Target, a DUF910 family protein from Bacillales (possibly a single domain of it): MKSYFDVQQLLKRYGTVIYTGDRALDLELMEEEVNELNRMGMIDKQVFLQARIVLREEKRKAGS

Starting binder, a nanobody (VHH) of 121 residues: QVQLVESGGGLVQAGGSLRLSCAASGFTGSPDISGWYRQAPGKQRELVAAIDNGGITYYADFVKGRFTISRGNAKNTVYLQMNSLSVEDTAVYYCATDEEYGGRLITERYWGQGTQVTVSS

The site was a largely helical surface of the target, where the hydrophobic L49 and I53 lay among the basic K45, R52, R56 and R60. Binder I33 in CDR1, with I56 and Y58 in CDR2, covered the hydrophobic patch. Binder D32 and D98 formed salt bridges with target R56, binder D52 with target R52, and binder R109 with target E57.

Every structure and binding outcome here was computed, and nothing was measured. Residues are numbered sequentially along each chain, not by an antibody scheme. All mutations were in the binder, and each mutant was built on and compared with the template, meaning the best design up to that point.

## Mutant 1: I33→Y

What I33→Y did to predicted binding, relative to the starting template, was reduce it sharply. The CDR1 isoleucine had rested against target L49, R52, I53 and R56, whereas the mutant could not be placed reliably on the target. Tyrosine was probably too bulky for that space.

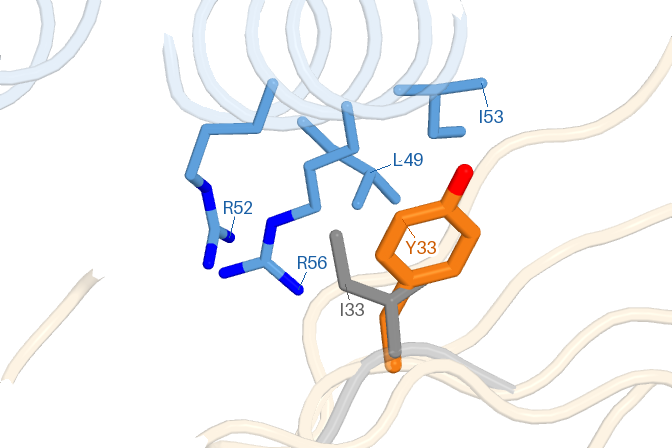
I33→Y laid onto the template's pose near target L49, R52, I53 and R56, with the old side chain gray, the new one orange and target residues blue. Each close-up shows one of several predicted models, with close polar atoms joined by dashes; the text counts only contacts that most of the models share.

## Mutant 2: Y58→R/D98→F

In the computational screen, Y58→R/D98→F was predicted to weaken binding greatly. Binder Y58 had lain against target L49 and Q50, and binder D98 had paired with target R56. No dependable complex emerged. Adding a positive charge and removing a negative one may have suited this basic surface poorly, though the two effects were not separated.

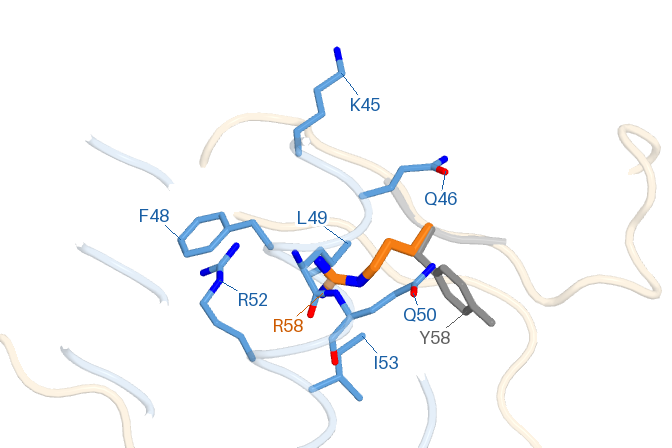
Y58→R superimposed on the template's pose, with target residues including L49, Q50, R52 and I53.

## Mutant 3: R104→G

In terms of predicted binding, R104→G was an improvement over the template. Neither residue at this CDR3 position held a lasting contact, so the benefit seemed indirect, perhaps from greater loop flexibility or less positive charge. Target R56 gained a salt bridge from binder E100 and packing from binder T107, while binder I33, D52 and I56 each lost some packing. This mutant became the template.

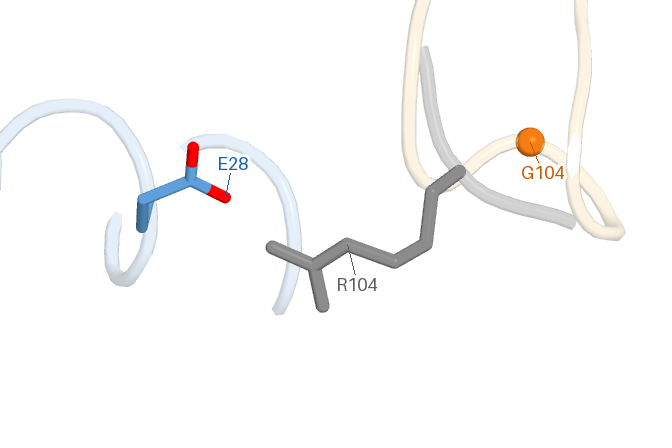
R104→G, shown with target E28.

## Mutant 4: I106→F

The modelled effect of I106→F on binding was neutral. Neither side chain engaged the target consistently from this part of CDR3, so the ring apparently had nothing to add in this pose. The template kept I106.

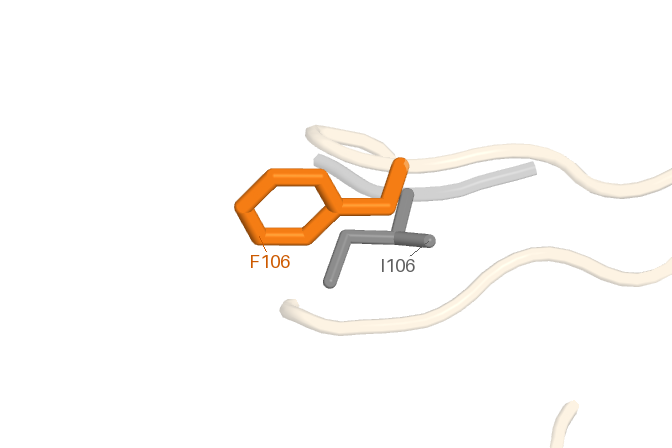
I106→F, with no target residue near enough to be drawn.

## Mutant 5: I33→F/R109→D

Annotation for I33→F/R109→D: predicted to be strongly affinity-reducing. Binder I33 had contacted target L49, R52 and I53, and binder R109 in CDR3 had bridged to target E57. The mutant had no trustworthy binding mode. That echoed the earlier aromatic at position 33, although the charge reversal could also have contributed.

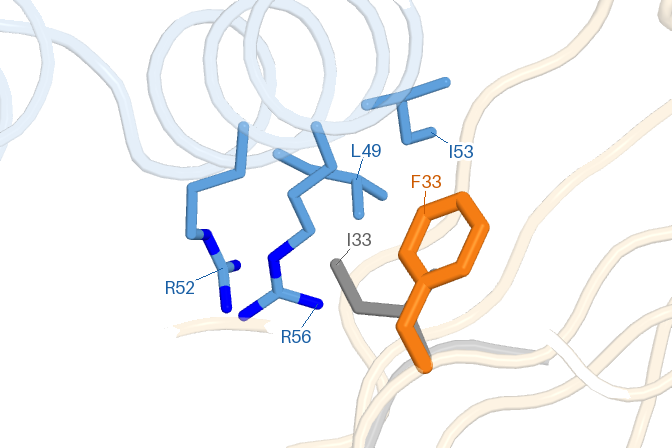
I33→F laid onto the template's pose beside target L49, R52, I53 and R56.

## Mutant 6: D32→Y/I33→Q/I56→Y/D98→W

What D32→Y/I33→Q/I56→Y/D98→W did to computed binding was reduce it severely. It removed two acids that had paired with target R56, put a polar amide where binder I33 had met the hydrophobic patch, and enlarged the residue facing target K45 and Q46. The complex could not be modelled with confidence, and no single mutation could be blamed.

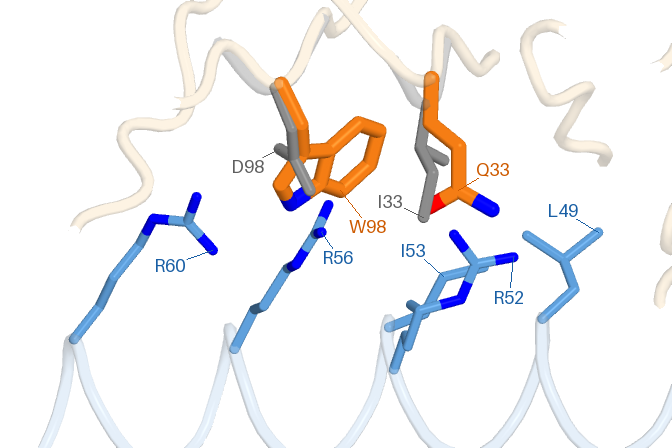
I33→Q and D98→W overlaid on the template's pose, with target L49, R52, I53, R56 and R60.

## Mutant 7: D98→L

In the screen, D98→L was predicted to weaken binding. This CDR3 position gave up its salt bridge to target R56 for a backbone hydrogen bond to that residue and packing against target R56 and E57. Binder L47 also lost touch with target I53. A purely nonpolar side chain seemed a poor exchange among such charged neighbours.

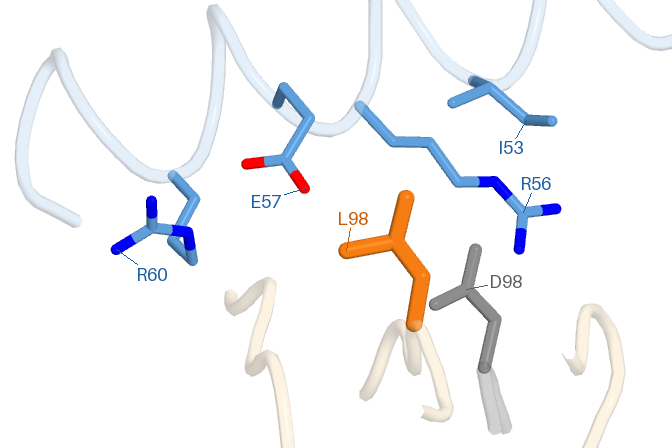
D98→L among target I53, R56, E57 and R60.

## Mutant 8: Y58→L

In terms of expected binding, Y58→L was neither a gain nor a loss. Leucine leaned on target Q50 just as the CDR2 tyrosine had, suggesting that this contact needed neither the ring nor its hydroxyl. The template kept Y58.

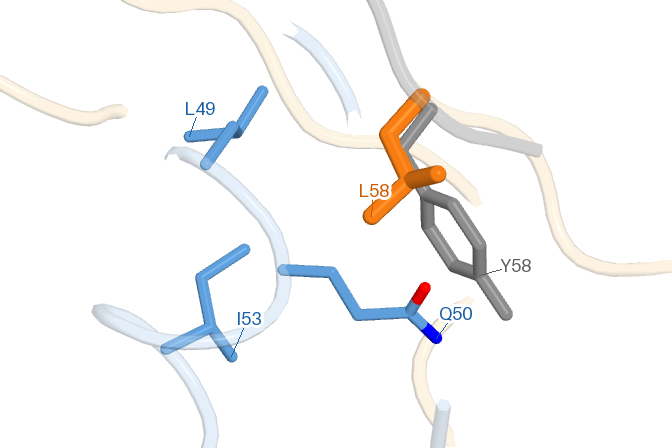
Y58→L beside target L49, Q50 and I53.

## Mutant 9: I56→E/D98→E

The predicted effect of I56→E/D98→E on binding was detrimental. Binder E56 still touched target K45, but formed no salt bridge with it and no longer reached target Q46. Binder E98 preserved the bridge to target R56, while binder T107 lost its packing there. A new ion pair between binder D61 and target K2 apparently did not compensate. Either mutation could have caused the loss.

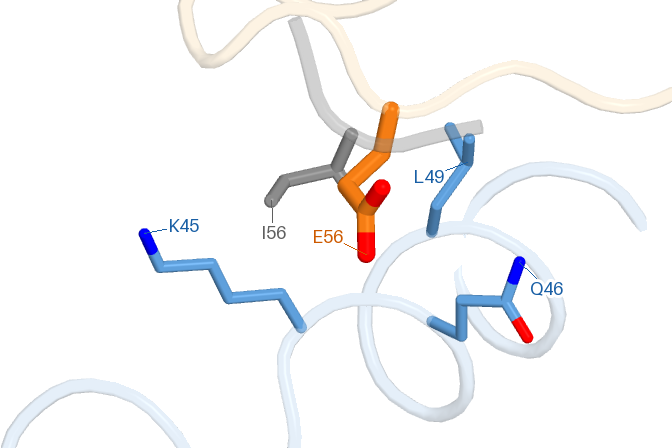
I56→E with target K45, Q46 and L49.

## Mutant 10: T107→G

Annotation for T107→G: affinity-neutral by prediction. The CDR3 threonine's contact with target R56 gave way to a backbone hydrogen bond with target R60. Binder I33 and I106 picked up packing against target R56, while binder E100 lost its bridge to it. These changes plausibly cancelled, and the template still carried only R104→G.

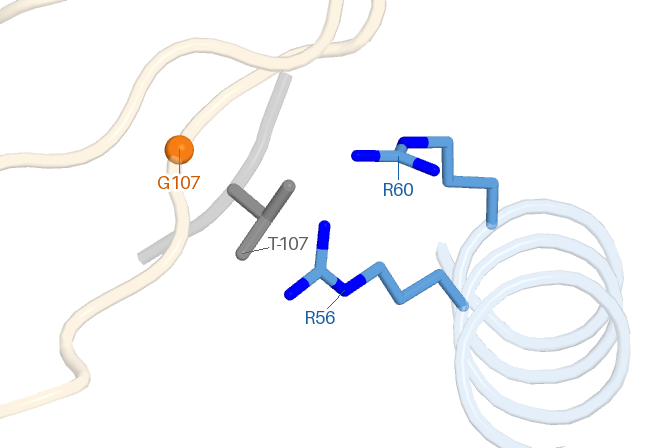
T107→G near target R56 and R60.

## Mutant 11: D98→Y/E108→D

What D98→Y/E108→D did to modelled binding was improve it. In place of the salt bridge, binder Y98 lay against target R56 and E57 and hydrogen-bonded to the latter. Unlike leucine, tyrosine offers a polar tip as well as a packing surface, which may have suited these residues. Binder D108 only grazed target R60, where the glutamate had made no stable contact. Binder I56 shifted from target Q46 to F48 and L49. Both CDR3 mutations entered the template.

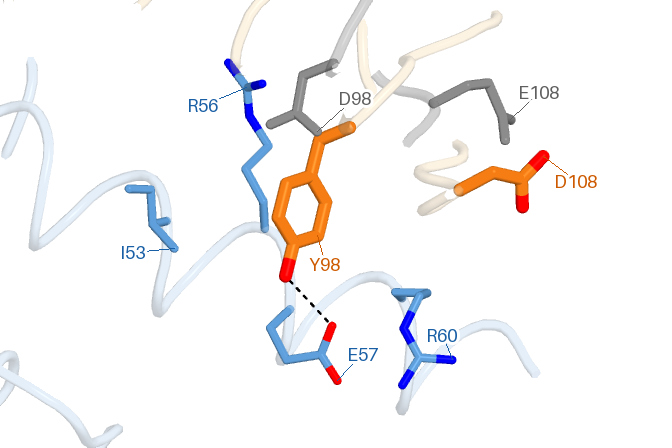
D98→Y and E108→D with target I53, R56, E57 and R60.

## Mutant 12: I56→T/Y98→D/E100→P/T107→G

The screen predicted that I56→T/Y98→D/E100→P/T107→G would weaken binding. The pose moved, binder T56 touched target Q46 instead of F48, and binder D98 regained its bridge to target R56. Binder P100 and G107 held no persistent contacts, forfeiting the glutamate's bridges to target R56 and K59 and the threonine's packing against target R56 and R60. Those CDR3 losses offered a plausible but unisolated cause.

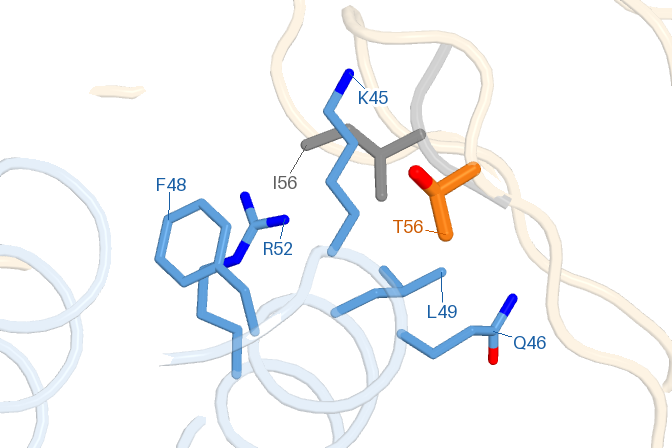
I56→T with target K45, Q46, F48, L49 and R52.

## Mutant 13: Y98→D

In terms of predicted binding, Y98→D was a large step backward from the template. Aspartate restored the bridge to target R56 but lost the ring's packing and the hydrogen bond to target E57. Binder I56 also withdrew from target F48 and L49. Because binder D108 remained, this reversal pointed to tyrosine as the source of the gain in mutant 11.

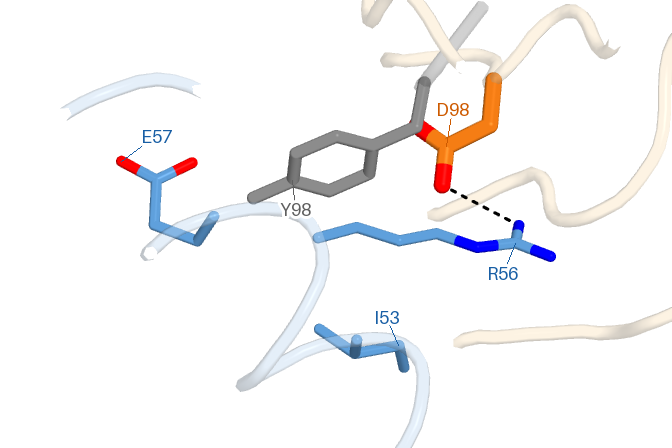
Y98→D beside target I53, R56 and E57.

## Mutant 14: E100→L

The computed effect of E100→L on binding was detrimental. Leucine maintained this CDR3 position's packing against target R56 but could not form the salt bridges to target R56 and K59. Those attractions apparently mattered more than relief from the nearby like charge of target E31.

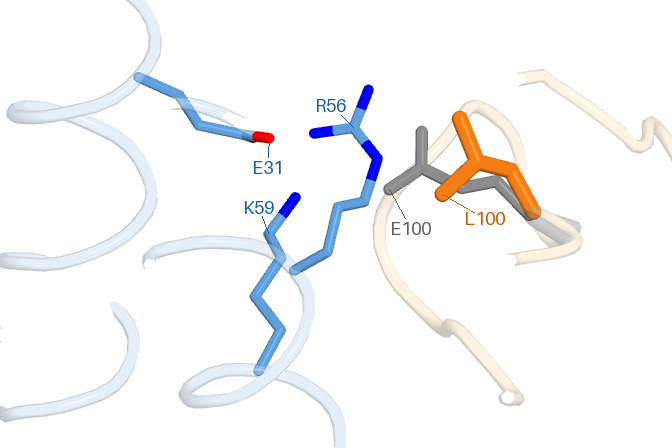
E100→L with target E31, R56 and K59.

## Mutant 15: Y98→D/Y101→D/I106→F/R109→S

Annotation for Y98→D/Y101→D/I106→F/R109→S: predicted to be affinity-enhancing. The binder settled into a different pose, with its D98 bridging both target R56 and R60. Binder F106, at a previously unengaged position, lay against target R56, K59 and R60 and made a backbone hydrogen bond to target E31. Binder S109 lost the arginine's bridge to target E57 but replaced a like-charge approach to target R60 with a hydrogen bond. Position 101 had no steady contact before or after.

Y98→D alone had been very unfavorable, and I106→F neutral on an earlier template, so their value seemed to depend on the surrounding loop. All four mutations were carried forward.

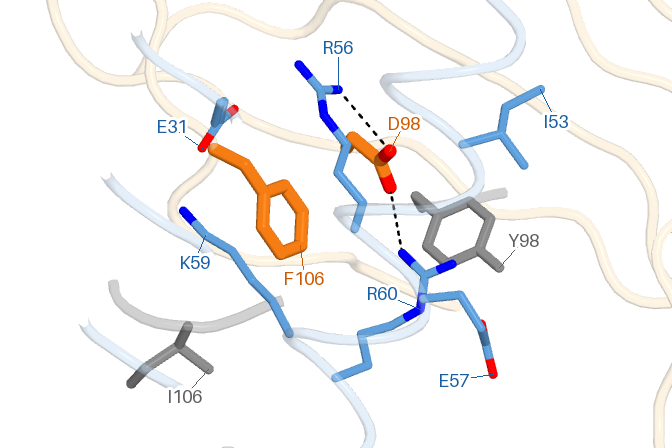
Y98→D and I106→F with target E31, I53, R56, E57, K59 and R60.

## Mutant 16: I33→Y/A50→F

What I33→Y/A50→F did to expected binding was reduce it drastically. Binder I33 had sat against target L49 and R52, and binder A50 in CDR2 had just brushed target L49 and I53. No reliable pose was found, possibly because the two rings overcrowded the same patch.

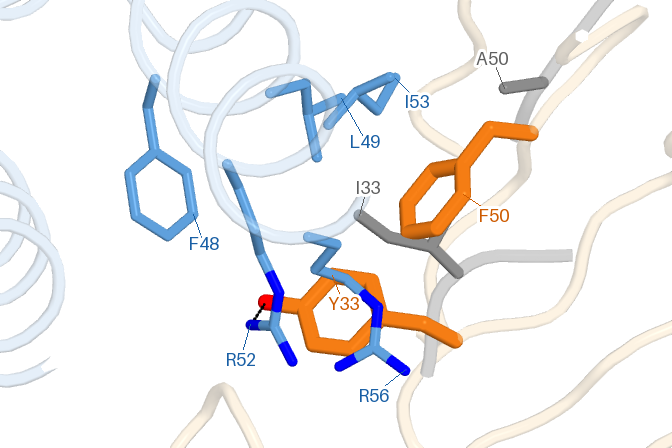
I33→Y and A50→F laid onto the template's pose, with target F48, L49, R52, I53 and R56.

## Mutant 17: I56→V/E100→K/L105→P/S109→R

In the screen, I56→V/E100→K/L105→P/S109→R was predicted to weaken binding substantially. Valine kept the contacts with target K45, Q46 and L49, so the damage more likely arose in CDR3. Binder K100 lost the bridge to target R56, and binder P105 only skimmed the surface where leucine had pressed against target E31 and E32. Binder R109 traded the hydrogen bond to target R60 for a bridge to target E57. Backbone bonds to target E31 and N35 also disappeared, as did binder D98's bridge to target R60.

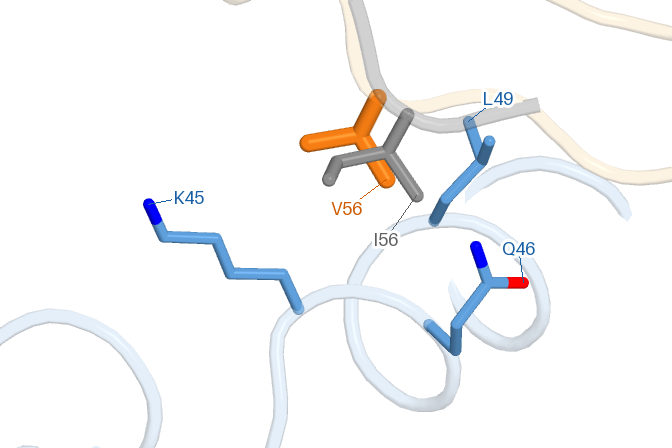
I56→V beside target K45, Q46 and L49.

## Mutant 18: F106→L

In terms of modelled binding, F106→L was a step backward. Leucine retained the backbone bond to target E31 and the contacts with target R56 and K59, but no longer reached target R60. Binder E100 also lost its salt bridge. The broader phenylalanine ring probably covered these long basic side chains better, and it stayed in the template.

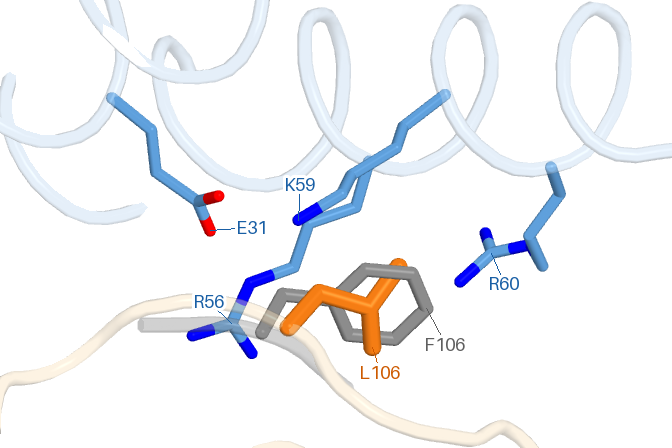
F106→L with target E31, R56, K59 and R60.

## Final design

The best design was mutant 15: QVQLVESGGGLVQAGGSLRLSCAASGFTGSPDISGWYRQAPGKQRELVAAIDNGGITYYADFVKGRFTISRGNAKNTVYLQMNSLSVEDTAVYYCATDEEDGGGLFTDSYWGQGTQVTVSS

It differed from the start by Y101→D/R104→G/I106→F/E108→D/R109→S, all in CDR3, with position 98 back at aspartate. Its interface was modelled with confidence, and its predicted binding was far better than that of the start.

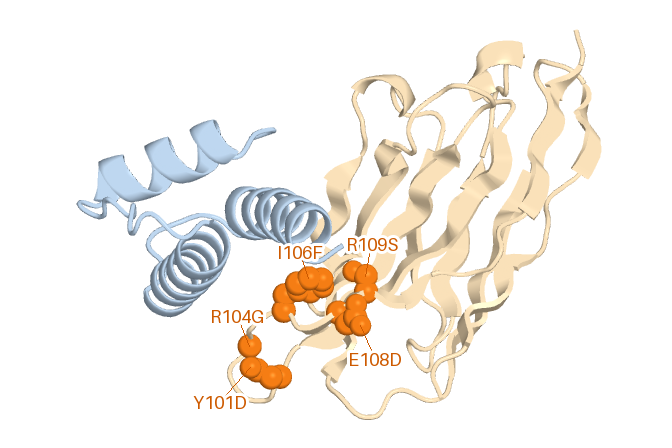
The whole final complex, with the target pale blue, the binder pale orange and side chains that differ from the start as orange spheres.

## What the target wanted

Over target L49 and its neighbours, the predictions favored aliphatic side chains, with isoleucine at binder positions 33 and 56. Position 58 accepted tyrosine or leucine where tested. Around target R52, R56 and R60, the favored design placed acids at binder positions 32, 52, 98 and 100.

The preference at binder position 98 depended on context: tyrosine in the earlier pose, but aspartate alongside D101, an aromatic F106 and a small polar S109. Glycine was favored over arginine at position 104.

The predictions argued against aromatics at binder position 33 and against leucine in place of D98, E100 or F106. Combinations that added positive charge against this largely basic site also fared poorly.